# Lecture Notes: Fitting a Helical Minibinder to a Strand-Rich Face

The target was a nuclear transport factor 2 family protein from Bacillales, shown here as one chain: MADDLIFVNHLGQVLSKEMDIEAHRSGNLKMTGINILEQRIRLLDRVAVTITRVNLSGIFGTPFEGEFWYTRVWQNRIGTWQIVSGHCCSVTHGT

The site posed a mixed chemical problem. Much of it was nonpolar: I34, I36, I41 and L43 on strands, with the broad aromatic rings of W74 and W81 nearby. Yet the strands also exposed polar backbone groups, and Q39, R72 and H24 sat among the greasy residues. A binder had to cover the first kind of surface without ignoring the second.

The starting design was an 89-residue helical minibinder: LNHMTKEEKKLAKGLIMAILLQPAYMAGGSGNVLDSFYRTLLEALDSFPLSPDEIIEAFEIFLRQNYDDEELRKEAIEEGKKRLAEKAQ

Co-folded model of the target and the binder:
Amino acid sequence: MADDLIFVNHLGQVLSKEMDIEAHRSGNLKMTGINILEQRIRLLDRVAVTITRVNLSGIFGTPFEGEFWYTRVWQNRIGTWQIVSGHCCSVTHGT
Amino acid sequence: LNHMTKEEKKLAKGLIMAILLQPAYMAGGSGNVLDSFYRTLLEALDSFPLSPDEIIEAFEIFLRQNYDDEELRKEAIEEGKKRLAEKAQ
């Protein structure tokens, strides 16, 4: 991930690379299952966009499971692809 | 749509490897990530004018970089090849 990462989570909060690393490092958020349901990839020279629908399961205090859309923007910097921006929203199937 | 240059193929293969890394990173080295890898390979077949062999080349490099278990890597490669061949038919 890029040092200048901008990520928007499913609650509309803007997170930095450091905040994302801290959530994983603390062990407060632990993913136990990741299942990609759908993924679209668009390569635009040294920029790429991925649009990914996933089922996630894990533990965040208590067990959770949810379905999410992730949009990630990637940039190739000196032969390395880095996520420079991301956005996540929850998929809600009912009212 | 076989107009990719060698340099463009290298970029696409690098991107495939970077995308494969996301579920592995999120799962912290455990969990059921293999199906996510296979789906990514299948989406790569749709997204780039790369052959199954070219996609598997990227997957093998990814696995060697991220997994020390040789039997796991062999099994994943075998399954990845099988799924790509079925989709390409």
């Amino acid at each position: 991930m890029a040092d200048d990462l901008i990520f928007v989570n499913h609650l509309g909060q803007v997170l930095s690379k450091e905040m994302d690393i801290e959530a994983h490092r603390s062990g407060n958020l632990k993913m136990t299952g990741i299942n990609i349901l759908e993924q679209r990839i668009r390569l635009l020279d040294r920029v790429a966009v991925t649009i990914t629908r996933v089922n996630l399961s894990g533990i965040f205090g208590t067990p959770f499971e949810g379905e999410f859309w992730y949009t990630r923007v990637w940039q190739n910097r000196i032969g390395t692809w880095q996520i420079v921006s991301g956005h996540c929203c929850s998929v809600t199937h009912g009212t | 749509l076989n107009h990719m240059t060698k340099e463009e193929k290298k970029l696409a293969k690098g991107l495939i490897m970077a995308i494969l890394l996301q579920p592995a990173y999120m799962a912290g080295g455990s969990g059921n990530v293999l199906d996510s890898f296979y789906r990514t390979l299948l989406e790569a077949l749709d997204s780039f004018p790369l052959s199954p062999d070219e996609i598997i080349e990227a997957f093998e490099i990814f696995l060697r970089q991220n997994y020390d278990d040789e039997e796991l890597r062999k099994e994943a490669i075998e399954e990845g090849k099988k799924r790509l061949a079925e989709k390409a038919q």

Its first helix placed L11, L15, A18 and I19 near the target's tryptophans, and P23 and M26 near I34. Its second helix ran S36, R39, T40 and E43 along the strand from I34 to Q39, and F48 followed in a loop against I41 and L43.

Both the structures and the binding changes below were computed by a model that judges predicted interfaces; none was measured.

## A27->G and S30->A

These substitutions, at the end of the first helix and in the next loop, left predicted binding about level with the parent, the starting design, which was kept. A27 had only grazed target M31 and I34, and G27 did the same. Residue 30 had no lasting contact in either form. Trimming a side chain this small probably removed little from the interface.

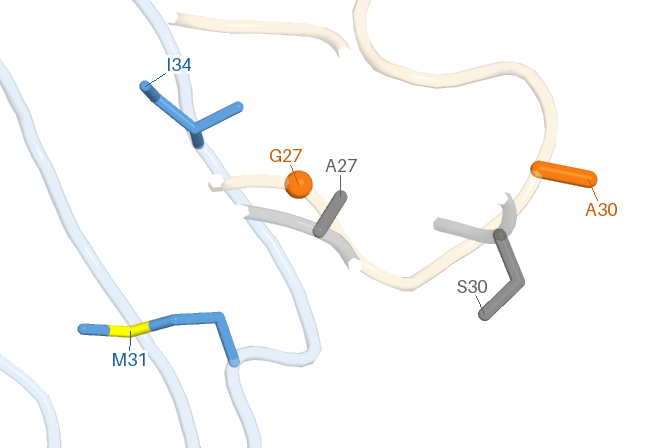
A27->G and S30->A near target M31 and I34, with the old side chains in gray, the new ones in orange and the target in blue. In every panel, a dashed line is a polar contact in that particular model; the text counts only contacts that most of the models share.

## S47->V and I61->E

This mutant, changed in helices 2 and 3, was predicted to bind about as well as the parent, which stayed in place. S47 had brushed target I41; V47 rested firmly against it, and binder E43 gained contact there too. Residue 61 touched nothing before or after. The extra nonpolar contact seems to have added little.

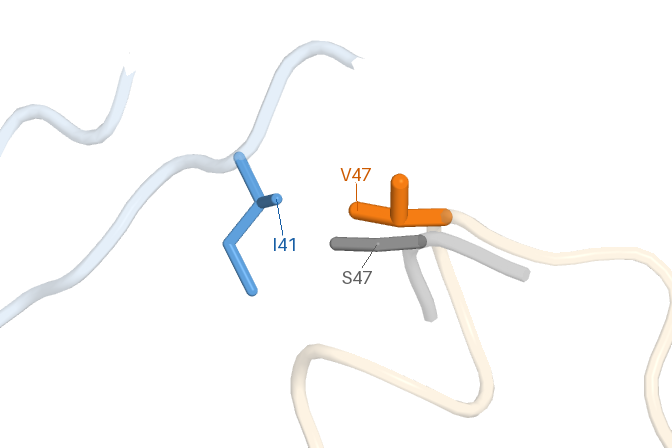
S47->V beside target I41.

## A27->G and S36->A

Again there was no clear predicted change, and the parent stayed. In helix 2, the S36 side chain had hydrogen-bonded to the backbone of target I34 and I36. A36 lost both bonds but still lay against I36. G27 kept its light touch, M26 gained contact with Y70, and R39 lost L37. The serine's bonds were probably not decisive, though the paired edit clouds that reading.

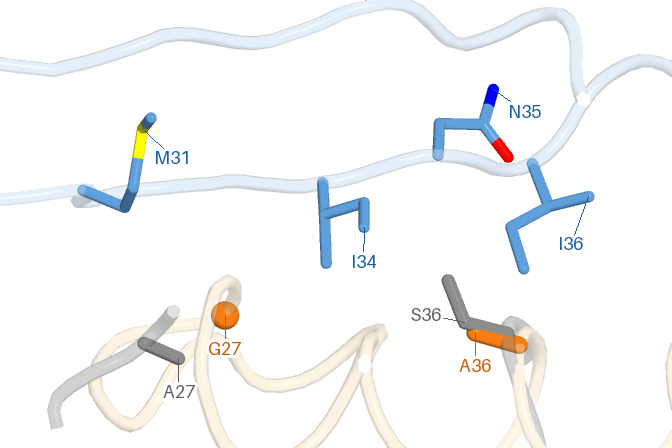
S36->A and A27->G near target M31, I34, N35 and I36.

## A12->V and G31->P

This pair was predicted to boost binding, and both substitutions were carried into a new parent. V12, in helix 1, grazed target L43 just as A12 had, while P31, in the loop, lost G31's faint touch on T32. Elsewhere, Y25 gained contact with H24, and A27 with M31 and G33. The edited residues' own contacts do not explain the gain.

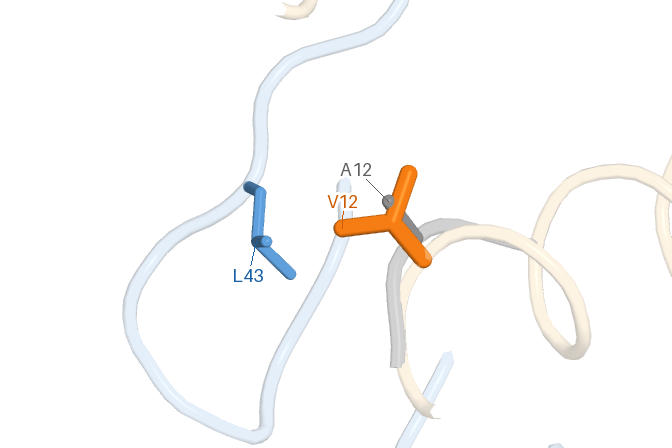
A12->V near target L43.

## L15->R and I19->D

The pair was predicted to destabilize the complex severely, and the parent was retained. In helix 1, L15 had covered target A48 and W81, while I19 had covered I41, T50 and W74. For the mutant, the model could not settle on a trustworthy placement, so its new contacts cannot be read. A likely reason is that charged side chains suit this nonpolar patch poorly.

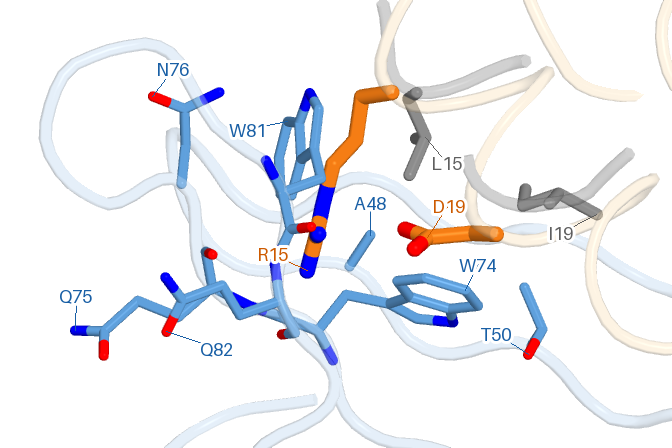
I19->D and L15->R, with the mutant laid onto the earlier design's pose, near target A48, T50, W74, Q75, N76, W81 and Q82.

## P23->T, R39->V and K81->R

The three substitutions together brought a predicted gain, and all were carried forward. At the interface, P23 had rested on target I34, whereas T23 rested on I36. R39 had hydrogen-bonded to the backbone of I36 and L37; V39 gave up those bonds and lay against I36 and E38. Residue 81 stayed clear of the target. The E43 side chain gained a hydrogen bond to the backbone of I41, while M26 lost M31 and A27 lost M31 and G33. Valine's nonpolar side chain may suit I36, but no mutant isolated it.

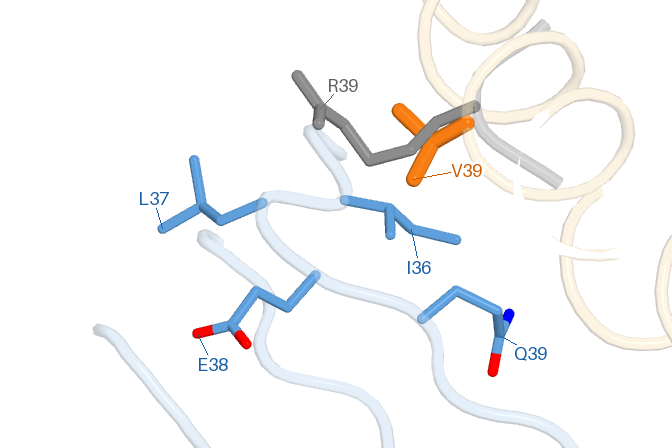
R39->V near target I36, L37, E38 and Q39.

## A27->F, N32->Y and E43->H

A large predicted loss followed, so the parent stood. F27 pressed on target M31 and I34, which A27 had only grazed. Y32 kept a faint touch on I34 but lost G33. H43 still met Q39, R40 and I41, and its side chain hydrogen-bonded to the backbone of Q39 as well as I41. T40 gained contact with Q39, and M26 lost L56. These contacts do not explain so large a drop; added bulk in the first helix or loop is one possible cause.

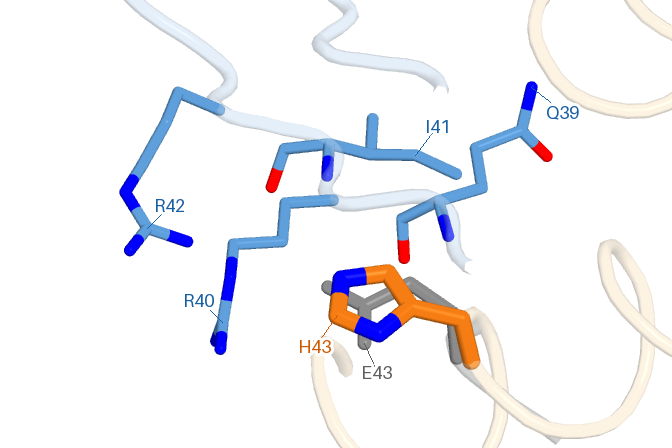
E43->H near target Q39, R40, I41 and R42.

## L11->A, I16->L and S36->N

This mutant was predicted to diminish binding, and the parent was kept. L11 had covered target N76 and W81; A11 lost both side-chain contacts, though the binder's own backbone still hydrogen-bonded to W81. Residue 16 had no lasting contact. N36 hydrogen-bonded to the backbone of I34 and I36 and touched both, where S36 had reached only I36. T40 gained Q39, while A18 lost W81 and T23 lost I36. The smaller alanine probably left W81 less well covered.

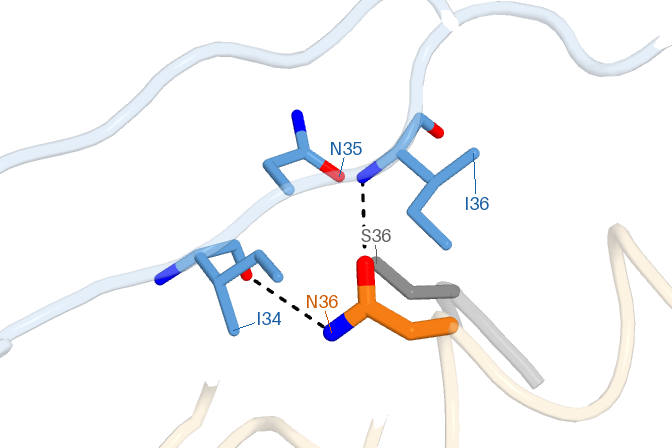
S36->N near target I34, N35 and I36.

## I19->F and A27->N

Here too the model gave a predicted loss, and the parent remained. F19 kept target T50 and W74, lost I41, and reached I36, Q39 and T52. N27 formed a backbone-to-backbone hydrogen bond with G33 and rested on I34. Meanwhile Q22 lost R72, and E43 lost its bond to the backbone of I41. Phenylalanine's greater size may have disturbed its neighbours, but the two edits were not separated.

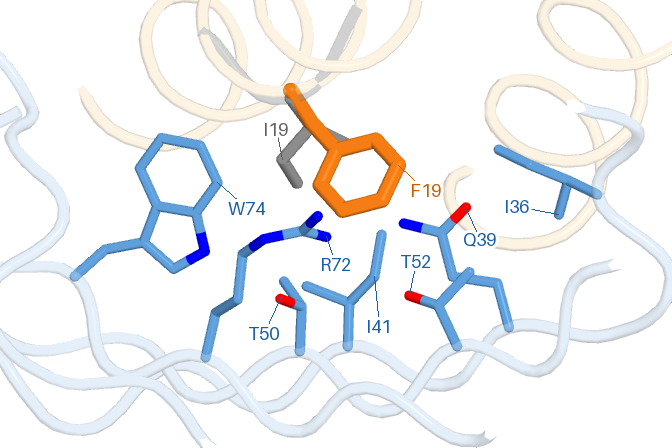
I19->F near target I36, Q39, I41, T50, T52, R72 and W74.

## L11->F and L15->V

The pair was predicted to weaken binding, leaving the parent unchanged. F11 kept target N76, W81 and the backbone hydrogen bond to W81, and added R46. V15 kept W81 but lost A48 and W74. The shorter valine probably covered too little nonpolar surface, though F11 may have contributed.

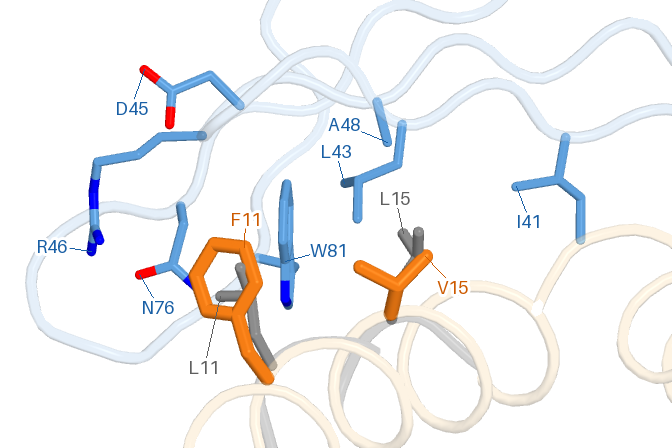
L11->F and L15->V near target I41, L43, D45, R46, A48, N76 and W81.

## L21->K and A27->G

These two helix 1 substitutions gave a predicted gain and were both carried forward. Residue 21 had no lasting target contact as leucine or lysine, and G27 grazed target M31 and I34 just as A27 had. The contacts therefore offer no explanation. Lysine's charge may simply suit a position away from the target.

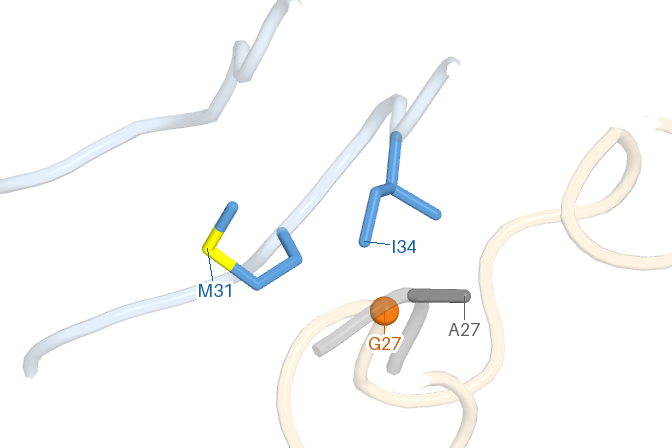
A27->G near target M31 and I34.

## L15->K, Q22->N and G28->E

The model predicted a severe loss of binding, and the parent was kept. L15 had covered target A48, W74 and W81; Q22 had touched R72, W74 and I83; G28 had grazed M31. No reliable placement emerged for the mutant, so none of these contacts could be compared. A charge at position 15, as with arginine earlier, is a likely contributor.

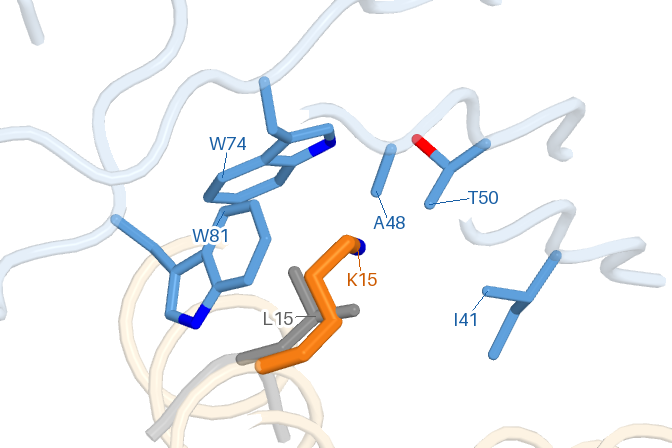
L15->K near target I41, A48, T50, W74 and W81.

## T23->G and E43->D

This mutant was predicted to destabilize the complex greatly, so the parent stayed. T23 had rested on target I34 and I36; G23 only grazed I34. D43 kept every contact of E43, including its side chain's hydrogen bond to the backbone of I41. The missing side chain at position 23 is the more visible suspect, but the edits were not tested apart.

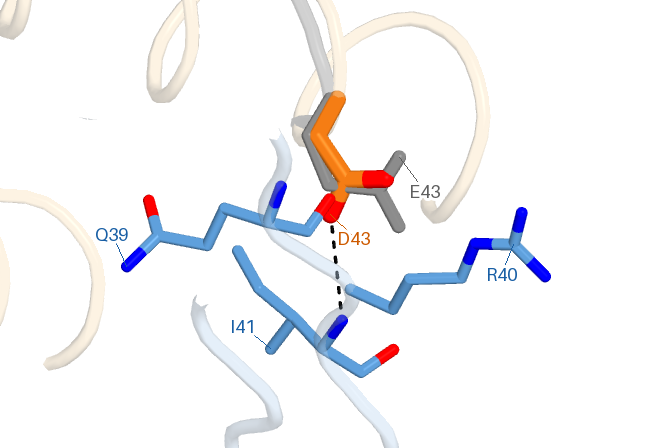
E43->D near target Q39, R40 and I41.

## L11->Y, T23->L and V39->F

Together these substitutions brought a large predicted loss, and the parent was retained. Y11 kept target N76, W81 and the backbone bond to W81, and its side chain touched D45 and hydrogen-bonded to that residue's backbone. L23 kept I36 but lost I34. F39 kept I36 and E38 and added L37. Y25 gained M1, while E43 lost R40 and its bond to the backbone of I41. Three larger side chains may have crowded the interface, but the contacts cannot show which mattered.

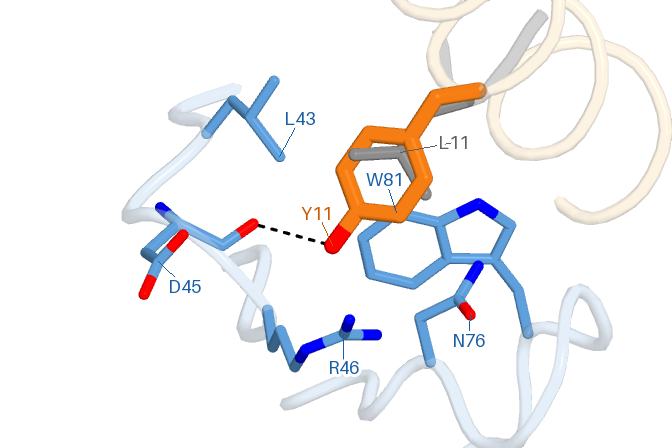
L11->Y near target L43, D45, R46, N76 and W81.

## Y25->V and E43->Q

Predicted binding was essentially unchanged, and the parent was kept. Y25 had hydrogen-bonded to target D20 and H24 and lain against H24; V25 lost all of this. Q43 still met Q39, R40 and I41 but lost the bond to the backbone of I41. Neither the tyrosine's polar contacts nor the glutamate's charge appears essential.

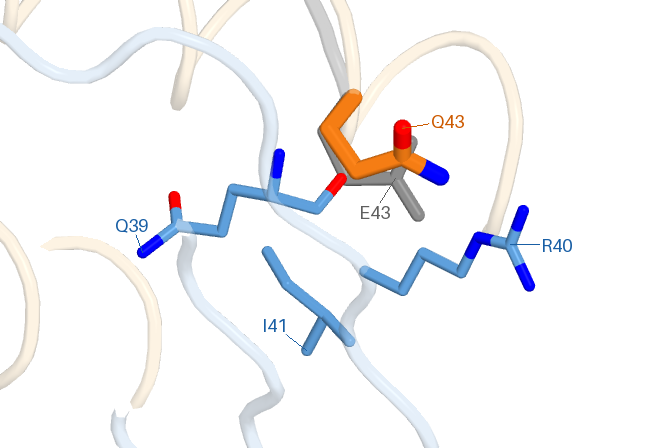
E43->Q near target Q39, R40 and I41.

## L11->M and Y25->A

No clear change was predicted here either, and the parent stood. M11 kept target W81 and the backbone bond to it, losing only N76. A25 lost every contact with D20 and H24. Methionine, nonpolar and similar in size to leucine, probably served W81 nearly as well.

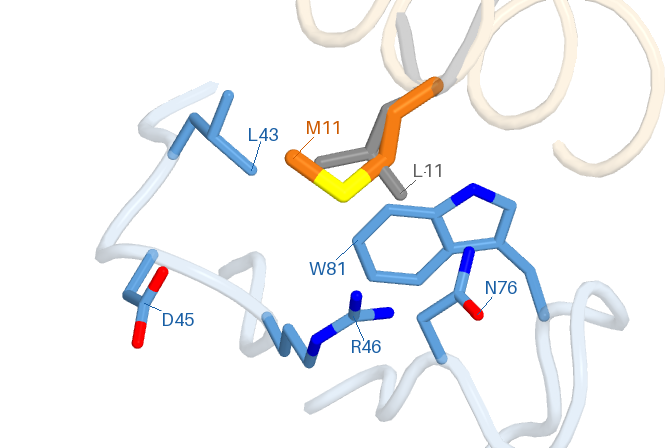
L11->M near target L43, D45, R46, N76 and W81.

## E43->V and F48->I

This mutant was predicted to match the parent, which was kept. V43 still lay against target Q39, R40 and I41, without the bond to the backbone of I41. I48 only grazed I41 and lost L43, whereas F48 had rested on both. S47 gained I41, and T23 lost I36. The new contact from S47 may have offset part of the loss.

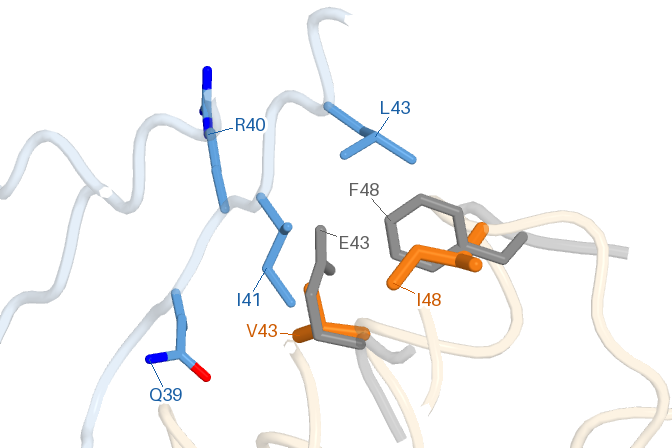
E43->V and F48->I near target Q39, R40, I41 and L43.

## L15->S and Y25->F

The pair was predicted to diminish binding, so the parent stayed. S15 kept target W81 but lost A48 and W74. F25 still lay against H24 but lost the hydrogen bonds to D20 and H24. Serine is small and polar, so it probably covered the nonpolar patch poorly.

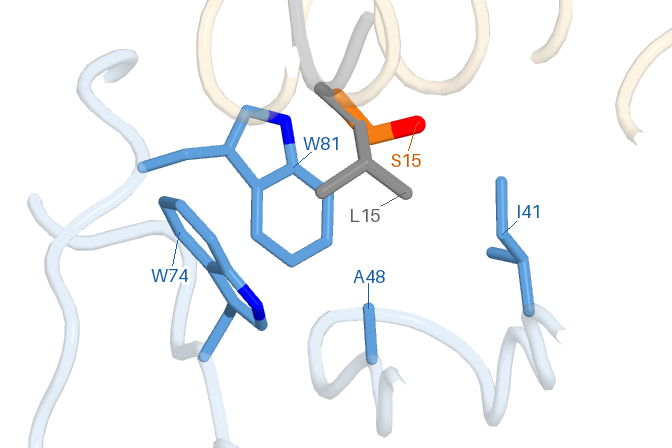
L15->S near target I41, A48, W74 and W81.

## The final design

The best design was the parent after L21->K and A27->G. It carried seven substitutions: A12->V, L21->K, P23->T, A27->G, G31->P, R39->V and K81->R. It had a large predicted gain over the starting design, with a confidently modelled interface.

The final sequence was: LNHMTKEEKKLVKGLIMAILKQTAYMGGGSPNVLDSFYVTLLEALDSFPLSPDEIIEAFEIFLRQNYDDEELRKEAIEEGRKRLAEKAQ

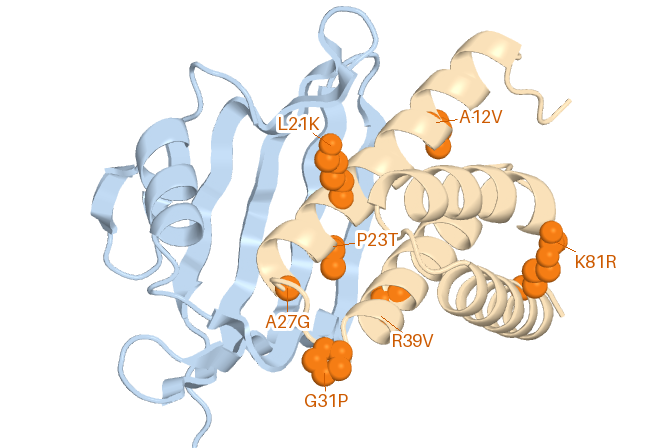
The whole final complex, with the target in pale blue, the binder in pale orange and the side chains that differ from the start as orange spheres.

## What this target wants from a binder

The predictions favored a nonpolar first helix against W74 and W81. Position 15 gave the most consistent lesson: leucine was best, and arginine, lysine, valine and serine all appeared in mutants with predicted losses, the charged ones largest. Position 19 favored isoleucine over aspartate or phenylalanine. Position 11 accepted methionine, while alanine, phenylalanine and tyrosine appeared only in weaker mutants. Every one of these tests included other edits, so the lessons remain provisional.

Near I34 and I36, the favored choices were threonine at 23 and valine at 39, with glycine or alanine at 27. Glycine or leucine at 23, and phenylalanine at 27 or 39, came with large predicted losses, always in combination.

Polar contacts looked more negotiable. Some mutants that lost the side-chain hydrogen bonds of S36, Y25 or E43 were still predicted to hold level with their parents. What the predictions favored avoiding was charge against the tryptophans, too little side chain at 15 or 23, and extra bulk where the fit may already have been close. Gains also arrived with edits that barely met the target, a reminder that contacts alone do not tell the whole story.